The target is a HEPN domain-containing protein from Pseudomonas.

Target sequence: MLLRTRSAIDECELHLNDSGAWNTEVESYLTQYILVILCADVQQTVYKLLDARISDSKSKDLGLKSFAYSMGVRCLRSFVKSELSKFLALFGDDVRESFNARLDDRVVTTYNNAVSKRHDVAHNSGVTTTFRELSDIYLSAVTILQAMDASLNRVGAGE

Starting binder, a 63-residue minibinder: MSKKKKKKLKKILKAAIDILKMESEDLENGDFDDEDMKELSEDDRKEIQEIIDGLEKLVKKLQ

Structure prediction before any mutation:
């Protein structure tokens, strides 16, 4: 899950080590680049989870499934945890509660800070995230997405 | 920094630039039925372009 992001972190880390470019503008811009990749990978993974959940329905009404997918994509404007939780409530309050129960506050805070910090890039100087934080950010994002997947498929199972 | 290290660093910076340009093109070519989604896409493309511009300046400094 999020394999392109993991690969980008590993490749950039090798070059930061080899070139000695830690604590420079190079590190800062590479970190911003990886946050863009992360946000894109998260978005695509959420869309894949939605598609998989709709496709698992036994309904033969392909038009309704197509409508449900299109409307689900349109509901997702932001990918912060609270917006994902609200989106999951459309599948039922029990789905939302299962999602929330699978997550702790530290994971949510780490994930939300990373997703929000992408927008700080507009200031050309405002990235407060360091490259060394990216592995924890990656793992927090994987945890969010795994919780989403489990909640869509196993409501009430193994809390 | 050695000439070999500068060349390798420029290579990763240029790869990042190429990937960011692909992401920006994907946002530009998206089929947006919603004016709010179109505006968010344009804001995202502006942010990505600022990162591209920064990376391009760093590549030039490594000459």
């Amino acid at each position: 899950m999020l394999l392109r992001t993991r690969s980008a972190i590993d490749e950039c880390e090798l070059h930061l080590n080899d070139s000695g470019a830690w604590n420079t503008e190079v590190e800062s811009y590479l970190t911003q680049y990886i946050l863009v990749i992360l946000c894109a990978d998260v978005q695509q993974t959420v869309y894949k989870l939605l598609d998989a959940r709709i496709s698992d329905s036994k309904s033969k009404d392909l038009g309704l499934k197509s409508f449900a997918y299109s409307m689900g994509v349109r509901c997702l404007r932001s990918f912060v945890k609270s917006e994902l939780s609200k989106f999951l409530a459309l599948f039922g309050d029990d789905v939302r509660e299962s999602f929330n129960a699978r997550l702790d506050d530290r994971v949510v805070t780490t994930y939300n800070n990373a997703v929000s910090k992408r927008h700080d890039v507009a200031h050309n100087s405002g990235v407060t995230t360091t490259f060394r934080e990216l592995s924890d950010i990656y793992l927090s994002a994987v945890t969010i997405l795994q919780a989403m997947d489990a909640s869509l498929n196993r409501v009430g199972a193994g809390e | 920094m050695s000439k070999k290290k500068k060349k390798k660093l420029k290579k990763i910076l240029k790869a990042a630039i190429d990937i960011l340009k692909m992401e920006s093109e994907d946002l530009e070519n998206g089929d947006f039925d919603d004016e709010d989604m179109k505006e968010l896409s344009e804001d995202d493309r502006k942010e990505i372009q600022e990162i591209i511009d920064g990376l391009e300046k760093l590549v030039k400094k490594l000459q």

All structures here are computer models, and every effect on binding is predicted from those models rather than measured.

## Variant 1: positions 20 and 44

Changing the binder's L to A at position 20 and D to K at position 44 is predicted to weaken binding severely. In the starting design, our first template, L20 on the first helix rests against target Y33 and V36, while D44 on the second forms a salt bridge with target R118. Alanine probably leaves a gap, and lysine puts like charges together. The variant has no reliable bound model, so these reasons are inferences.

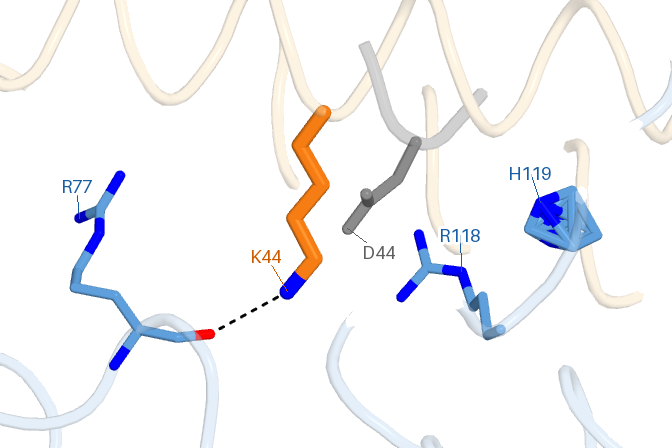
D to K at binder position 44, with the old side chain in gray, the new one in orange and target R77, R118 and H119 in blue. These views use one predicted model apiece and draw its polar contacts as dashes; the text goes by what most predictions agree on, which may be fewer bonds.

## Variant 2: positions 23 and 50

E to D at position 23, with E to M at position 50, is computed to be highly unfavorable. Binder E23 pairs with target R4, whereas E50 only grazes target Y29 and H123. Aspartate keeps the charge but is one carbon shorter and may not reach R4, though no dependable pose emerges to show this.

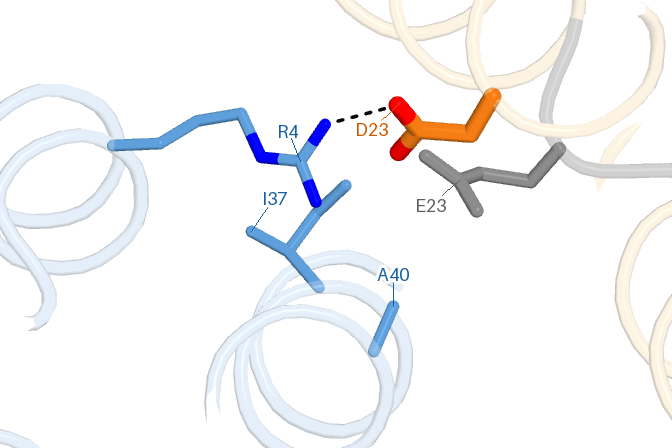
E to D at binder position 23, with target R4, I37 and A40.

## Variant 3: positions 9 and 33

Substituting L to D at position 9 and D to N at position 33 is predicted to destabilize the complex greatly. Binder L9 lies against target S19 and V26. D9 hydrogen-bonds to target H15 and S19 but leaves V26, and binder M1 and K5 lose their packing nearby. In the binder's loop, N33 gives up a faint contact with target R74, which binder D34 picks up. The new hydrogen bonds may not repay the cost of partly burying a charge.

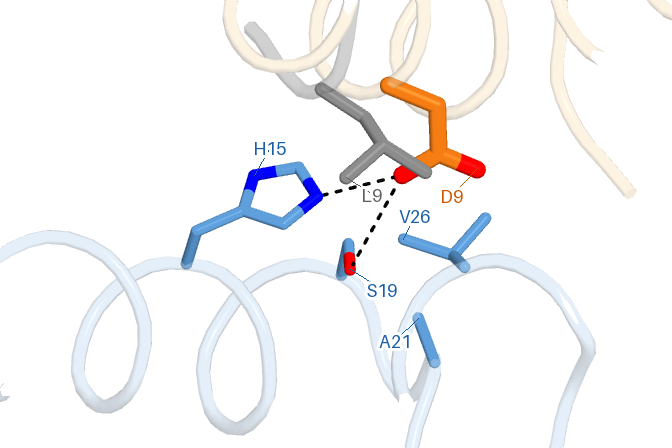
L to D at binder position 9, with target H15, S19, A21 and V26.

## Variant 4: positions 16 and 58

A to L at position 16 and L to F at position 58 are together predicted to weaken binding sharply. In the template, A16 sits against target Y33, and L58 against target E25, V26 and Y29. Both replacements are bulkier and could crowd the interface, but the binder cannot be placed with confidence.

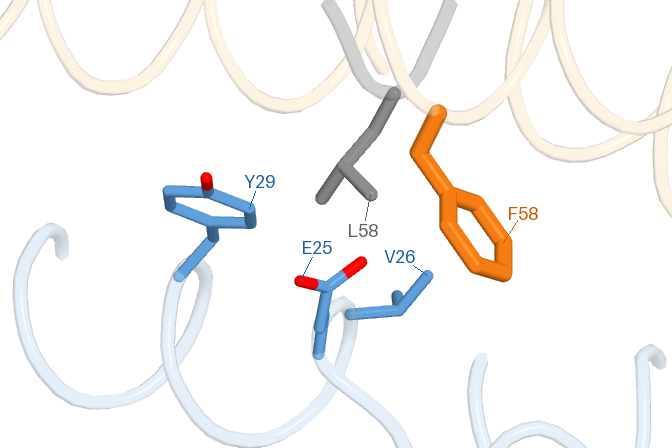
L to F at binder position 58, with target E25, V26 and Y29.

## Variant 5: positions 9 and 51

The combination of L to P at position 9 and I to M at position 51 is computed to be very unfavorable. No trustworthy pose results. Proline lacks a backbone NH and could distort the first helix where L9 meets target S19 and V26. Methionine is also more flexible than I51, which leans on target Q32.

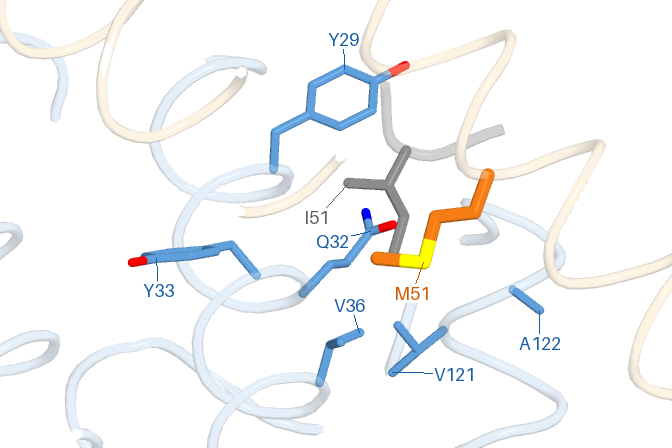
I to M at binder position 51, with target Y29, Q32, Y33 and V36.

## Variant 6: positions 9 and 20

L to P at position 9, now with L to F at position 20, is predicted to destabilize the complex severely. The binder's placement is again uncertain. Phenylalanine may be too large for leucine's spot on target Y33 and V36, but the proline alone could explain the result.

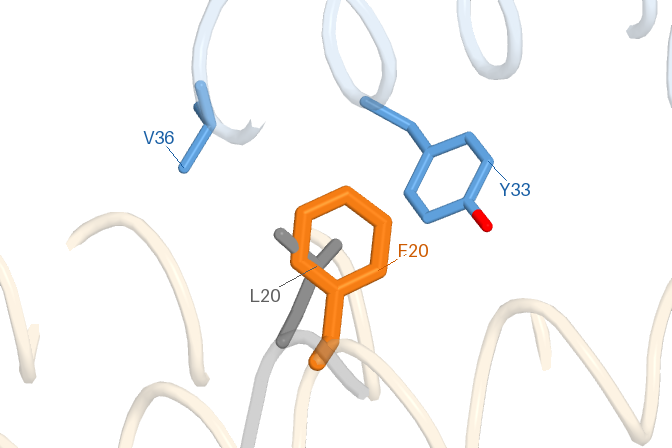
L to F at binder position 20, with target Y33 and V36.

## Variant 7: positions 20 and 34

With L to R at position 20 and D to E at position 34, binding is predicted to weaken drastically. Arginine brings a charge to the hydrophobic patch at target Y33 and V36. Lengthening binder D34, which pairs with target R77, seems gentler, though without a credible pose the two effects cannot be told apart.

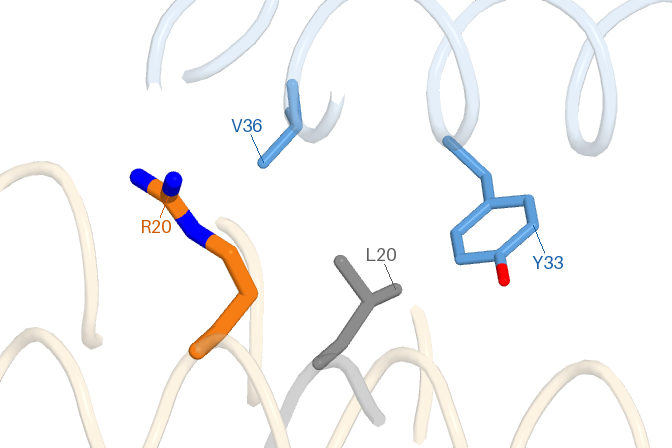
L to R at binder position 20, with target Y33 and V36.

## Variant 8: positions 13 and 55

Replacing L with A at position 13 and L with Q at position 55 is computed to be strongly unfavorable. The template's L13 touches target L30, and its L55 touches target Y29. Shrinking one and making the other polar plausibly weakens hydrophobic packing on both binder helices. No clear bound arrangement is found.

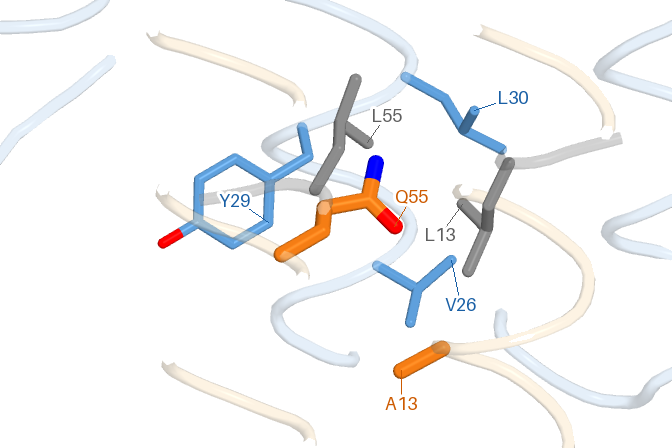
L to A at binder position 13 and L to Q at position 55, with target V26, Y29 and L30.

## Variant 9: positions 23 and 50

E to D at position 23, this time with E to S at position 50, is predicted to weaken binding greatly. As in variant 2, the pose is unreliable. Two very different residues at the peripheral position 50 give the same outcome, which casts suspicion on the shared D23 and its shorter reach toward target R4.

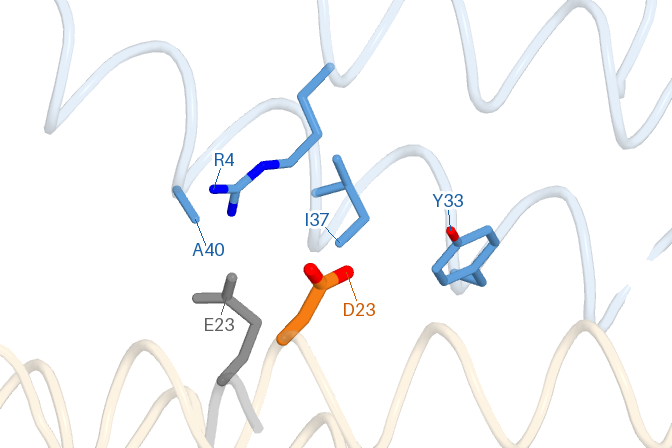
E to D at binder position 23, with target R4, Y33, I37 and A40.

## Variant 10: positions 12 and 20

I to M at position 12 and L to V at position 20 are predicted to destabilize the complex markedly. Binder I12 lies on target E11, C12 and H15, but M12 sits on H15, S19 and A21 as the whole binder shifts. V20 keeps target Y33 and loses V36, and binder L13 moves from target L30 to V26. Valine may be too short to hold the original alignment, though methionine could also drive the slide.

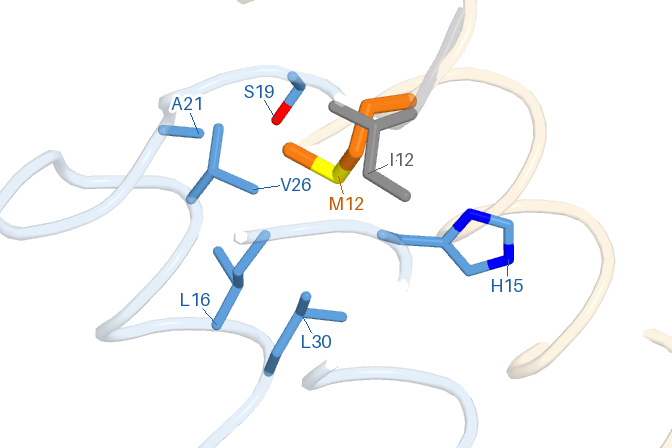
I to M at binder position 12, with the old binder overlaid on the new pose near target H15, S19 and A21.

## Variant 11: positions 5 and 51

Changing K to Q at position 5 and I to T at position 51 is computed to be highly unfavorable. Q5 retains lysine's hydrogen bond to the backbone of target D18, while its packing moves from D18 to S19. T51 still touches target Q32, and binder E47 gains contact with target R118. These modest changes do not explain so large a drop, although threonine does offer less hydrophobic surface.

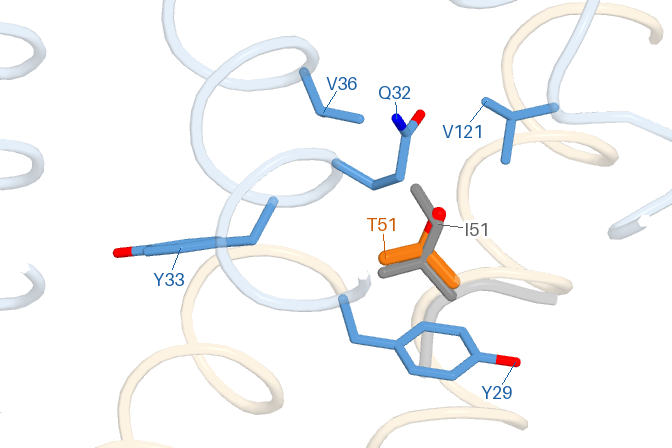
I to T at binder position 51, with target Y29, Q32, Y33 and V36.

## Variant 12: positions 13 and 20

L to D at position 13, alongside L to V at position 20, is predicted to weaken binding severely. Aspartate would put a charge against target L30, and valine would cover less of target Y33 and V36. Both plausibly hurt, and the modelling settles on no convincing pose.

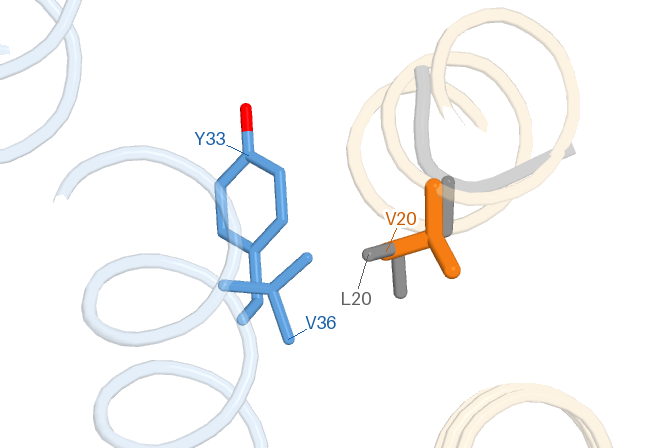
L to V at binder position 20, with the variant overlaid on the template's pose beside target Y33 and V36.

## Variant 13: positions 23 and 44

A large destabilization of the complex is predicted for E to A at position 23 with D to E at position 44. Alanine cannot form the salt bridge to target R4, while glutamate keeps the charge facing target R118. The pose is uncertain, but the loss at position 23 looks the likelier cause.

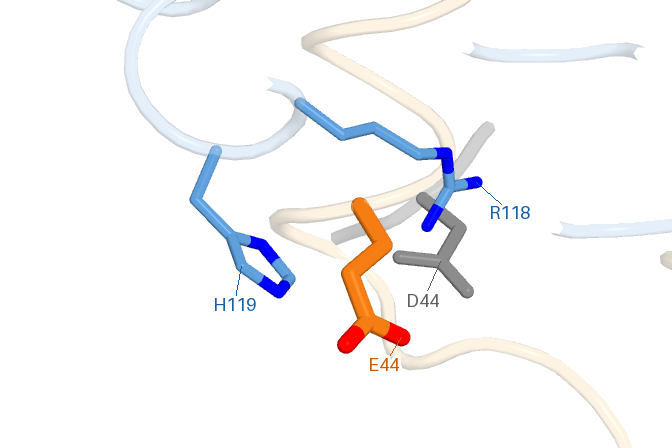
D to E at binder position 44, with the variant overlaid on the template's pose beside target R118 and H119.

## Variant 14: positions 12 and 58

I to H at position 12 and L to Q at position 58 are predicted to strengthen binding. H12 keeps isoleucine's contacts with target E11, C12 and H15 and also reaches L30. Q58 stays against target V26, lets go of Y29, and hydrogen-bonds to E25 where leucine only packed. Both sites mix polar and nonpolar groups, which may suit these more polar side chains, though neither substitution is tested alone. This variant becomes the template.

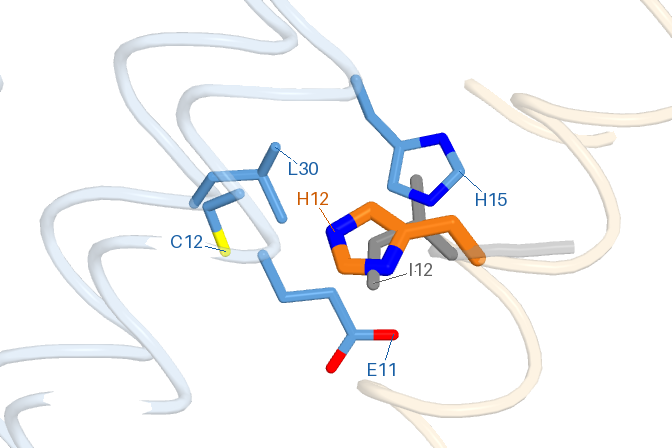
I to H at binder position 12, with target E11, C12, H15 and L30.

## Variant 15: positions 5 and 47

K to R at position 5, with E to P at position 47, is computed to be unfavorable. R5 hydrogen-bonds to the backbone of target D18, where K5 only packs in this template. E47 rests on target R118 and forms a salt bridge with it, but P47 hardly reaches it and may strain the second helix. Binder D34 also loses its bridge to target R77.

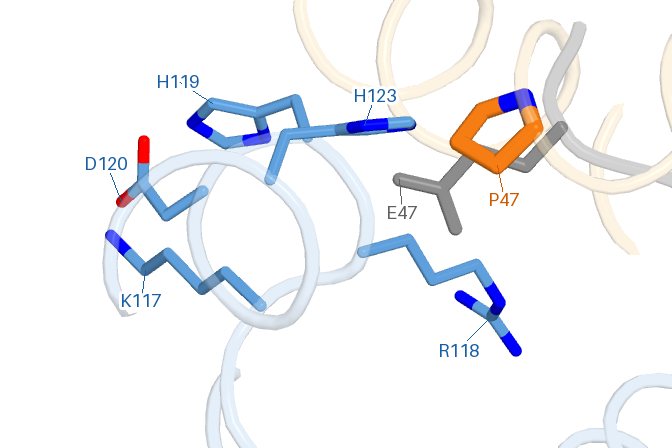
E to P at binder position 47, with target K117, R118 and H119.

## Variant 16: positions 20 and 36

Substituting L to I at position 20 and D to R at position 36 is predicted to weaken binding sharply. Like valine, isoleucine keeps target Y33 but loses V36, suggesting that branching near the backbone fits poorly here. Binder D36 pairs with target R77 in the template, whereas R36, possibly repelled, lies on target Y69. The binder shifts, pulling its H12 away from target E11.

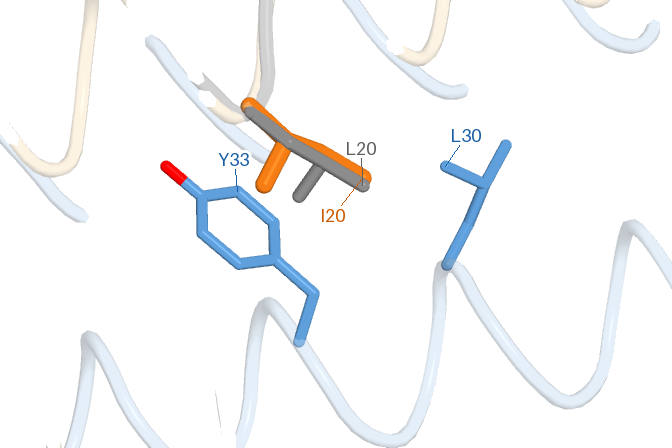
L to I at binder position 20, with the old binder overlaid on the new pose near target L30 and Y33.

## Variant 17: positions 5 and 47

K to R at position 5, now with E to D at position 47, is predicted to leave binding essentially unchanged. R5 again bonds to the backbone of target D18, and D47 exchanges the bridge to target R118 for a hydrogen bond to target H119. Only position 47 differs from variant 15, so proline is the likely problem there. The template stays the same.

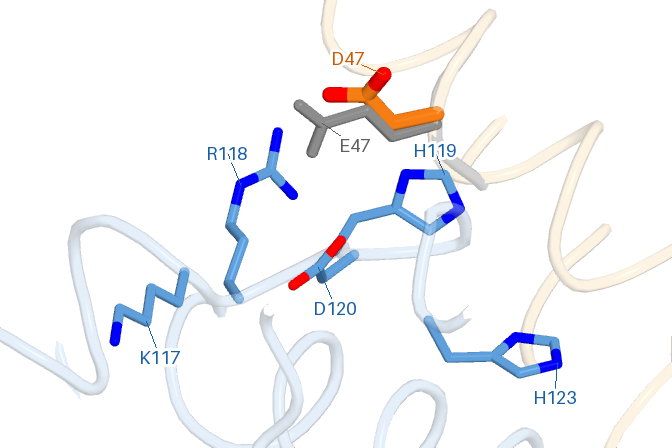
E to D at binder position 47, with target K117, R118 and H119.

## Variant 18: positions 23 and 55

E to Y at position 23 and L to F at position 55 are computed to be very unfavorable. Tyrosine removes the charge that pairs with target R4, and phenylalanine may crowd target Y29. As with the earlier substitutions for binder E23, no reliable pose is found.

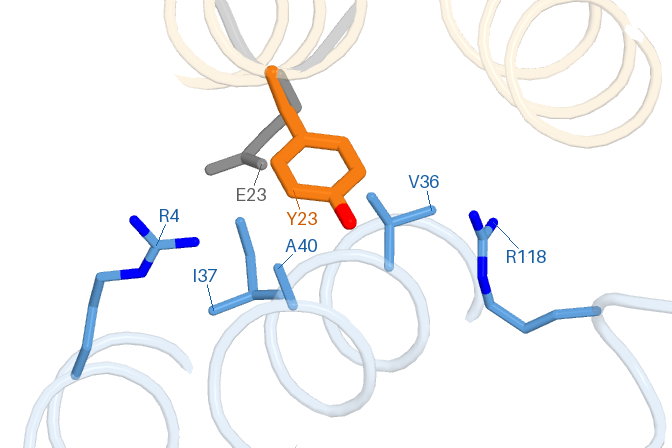
E to Y at binder position 23, with the variant overlaid on the template's pose beside target R4, V36, I37 and A40.

## Variant 19: positions 44 and 47

D to M at position 44, with E to F at position 47, is predicted to stabilize the complex. Both acids form salt bridges with target R118 in the template. In their place, M44 lies against target V36, C39 and R118, and F47 against target Q32, V36, R118 and V121. Covering this partly hydrophobic surface, including the arginine's carbon chain, appears to outweigh the lost charge pairs. The gain belongs to the two substitutions jointly, and both are kept.

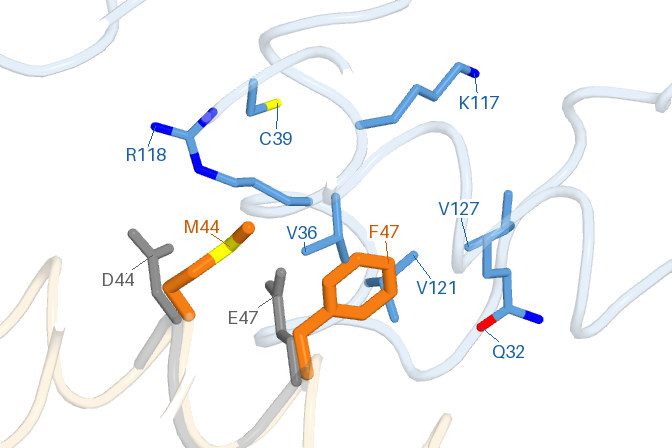
D to M at binder position 44 and E to F at position 47, with target Q32, V36, C39, R118 and V121.

## What this target wants

Variant 19 is the best design overall, differing from the start by H12, M44, F47 and Q58.

Final sequence: MSKKKKKKLKKHLKAAIDILKMESEDLENGDFDDEDMKELSEDMRKFIQEIIDGLEKQVKKLQ

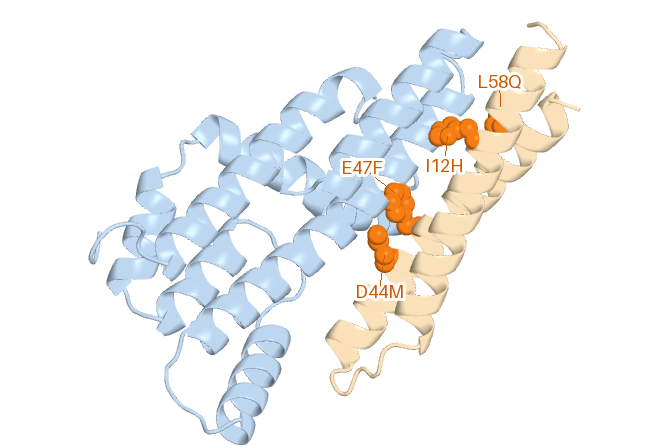
The final complex, with the target in pale blue, the binder in pale orange and the side chains that differ from the start as orange spheres.

The predictions favor a closely fitted hydrophobic center. Binder L13 meets target L30, binder A16, I19, L20 and I51 gather around target Y33, and binder L55 meets target Y29. Binder L20 and I48 cover target V36, and the larger M44 and F47 extend that packing toward target C39, R118 and V121.

Around this center, the models favor histidine at binder position 12, beside target E11 and H15, and glutamine at position 58, hydrogen-bonding to target E25. Glutamate at position 23 appears important for reaching target R4. Binder D33, D34 and D36 pair with target R74 and R77, and binder K61 with target E25. Target R118, however, seems better served by hydrophobic packing than by acids.

Because substitutions come in pairs, individual blame is tentative. Still, the predictions argue against replacing binder L20 or E23, putting proline in either helix, adding charge at positions 9 or 13, and placing positive side chains opposite the target's arginines.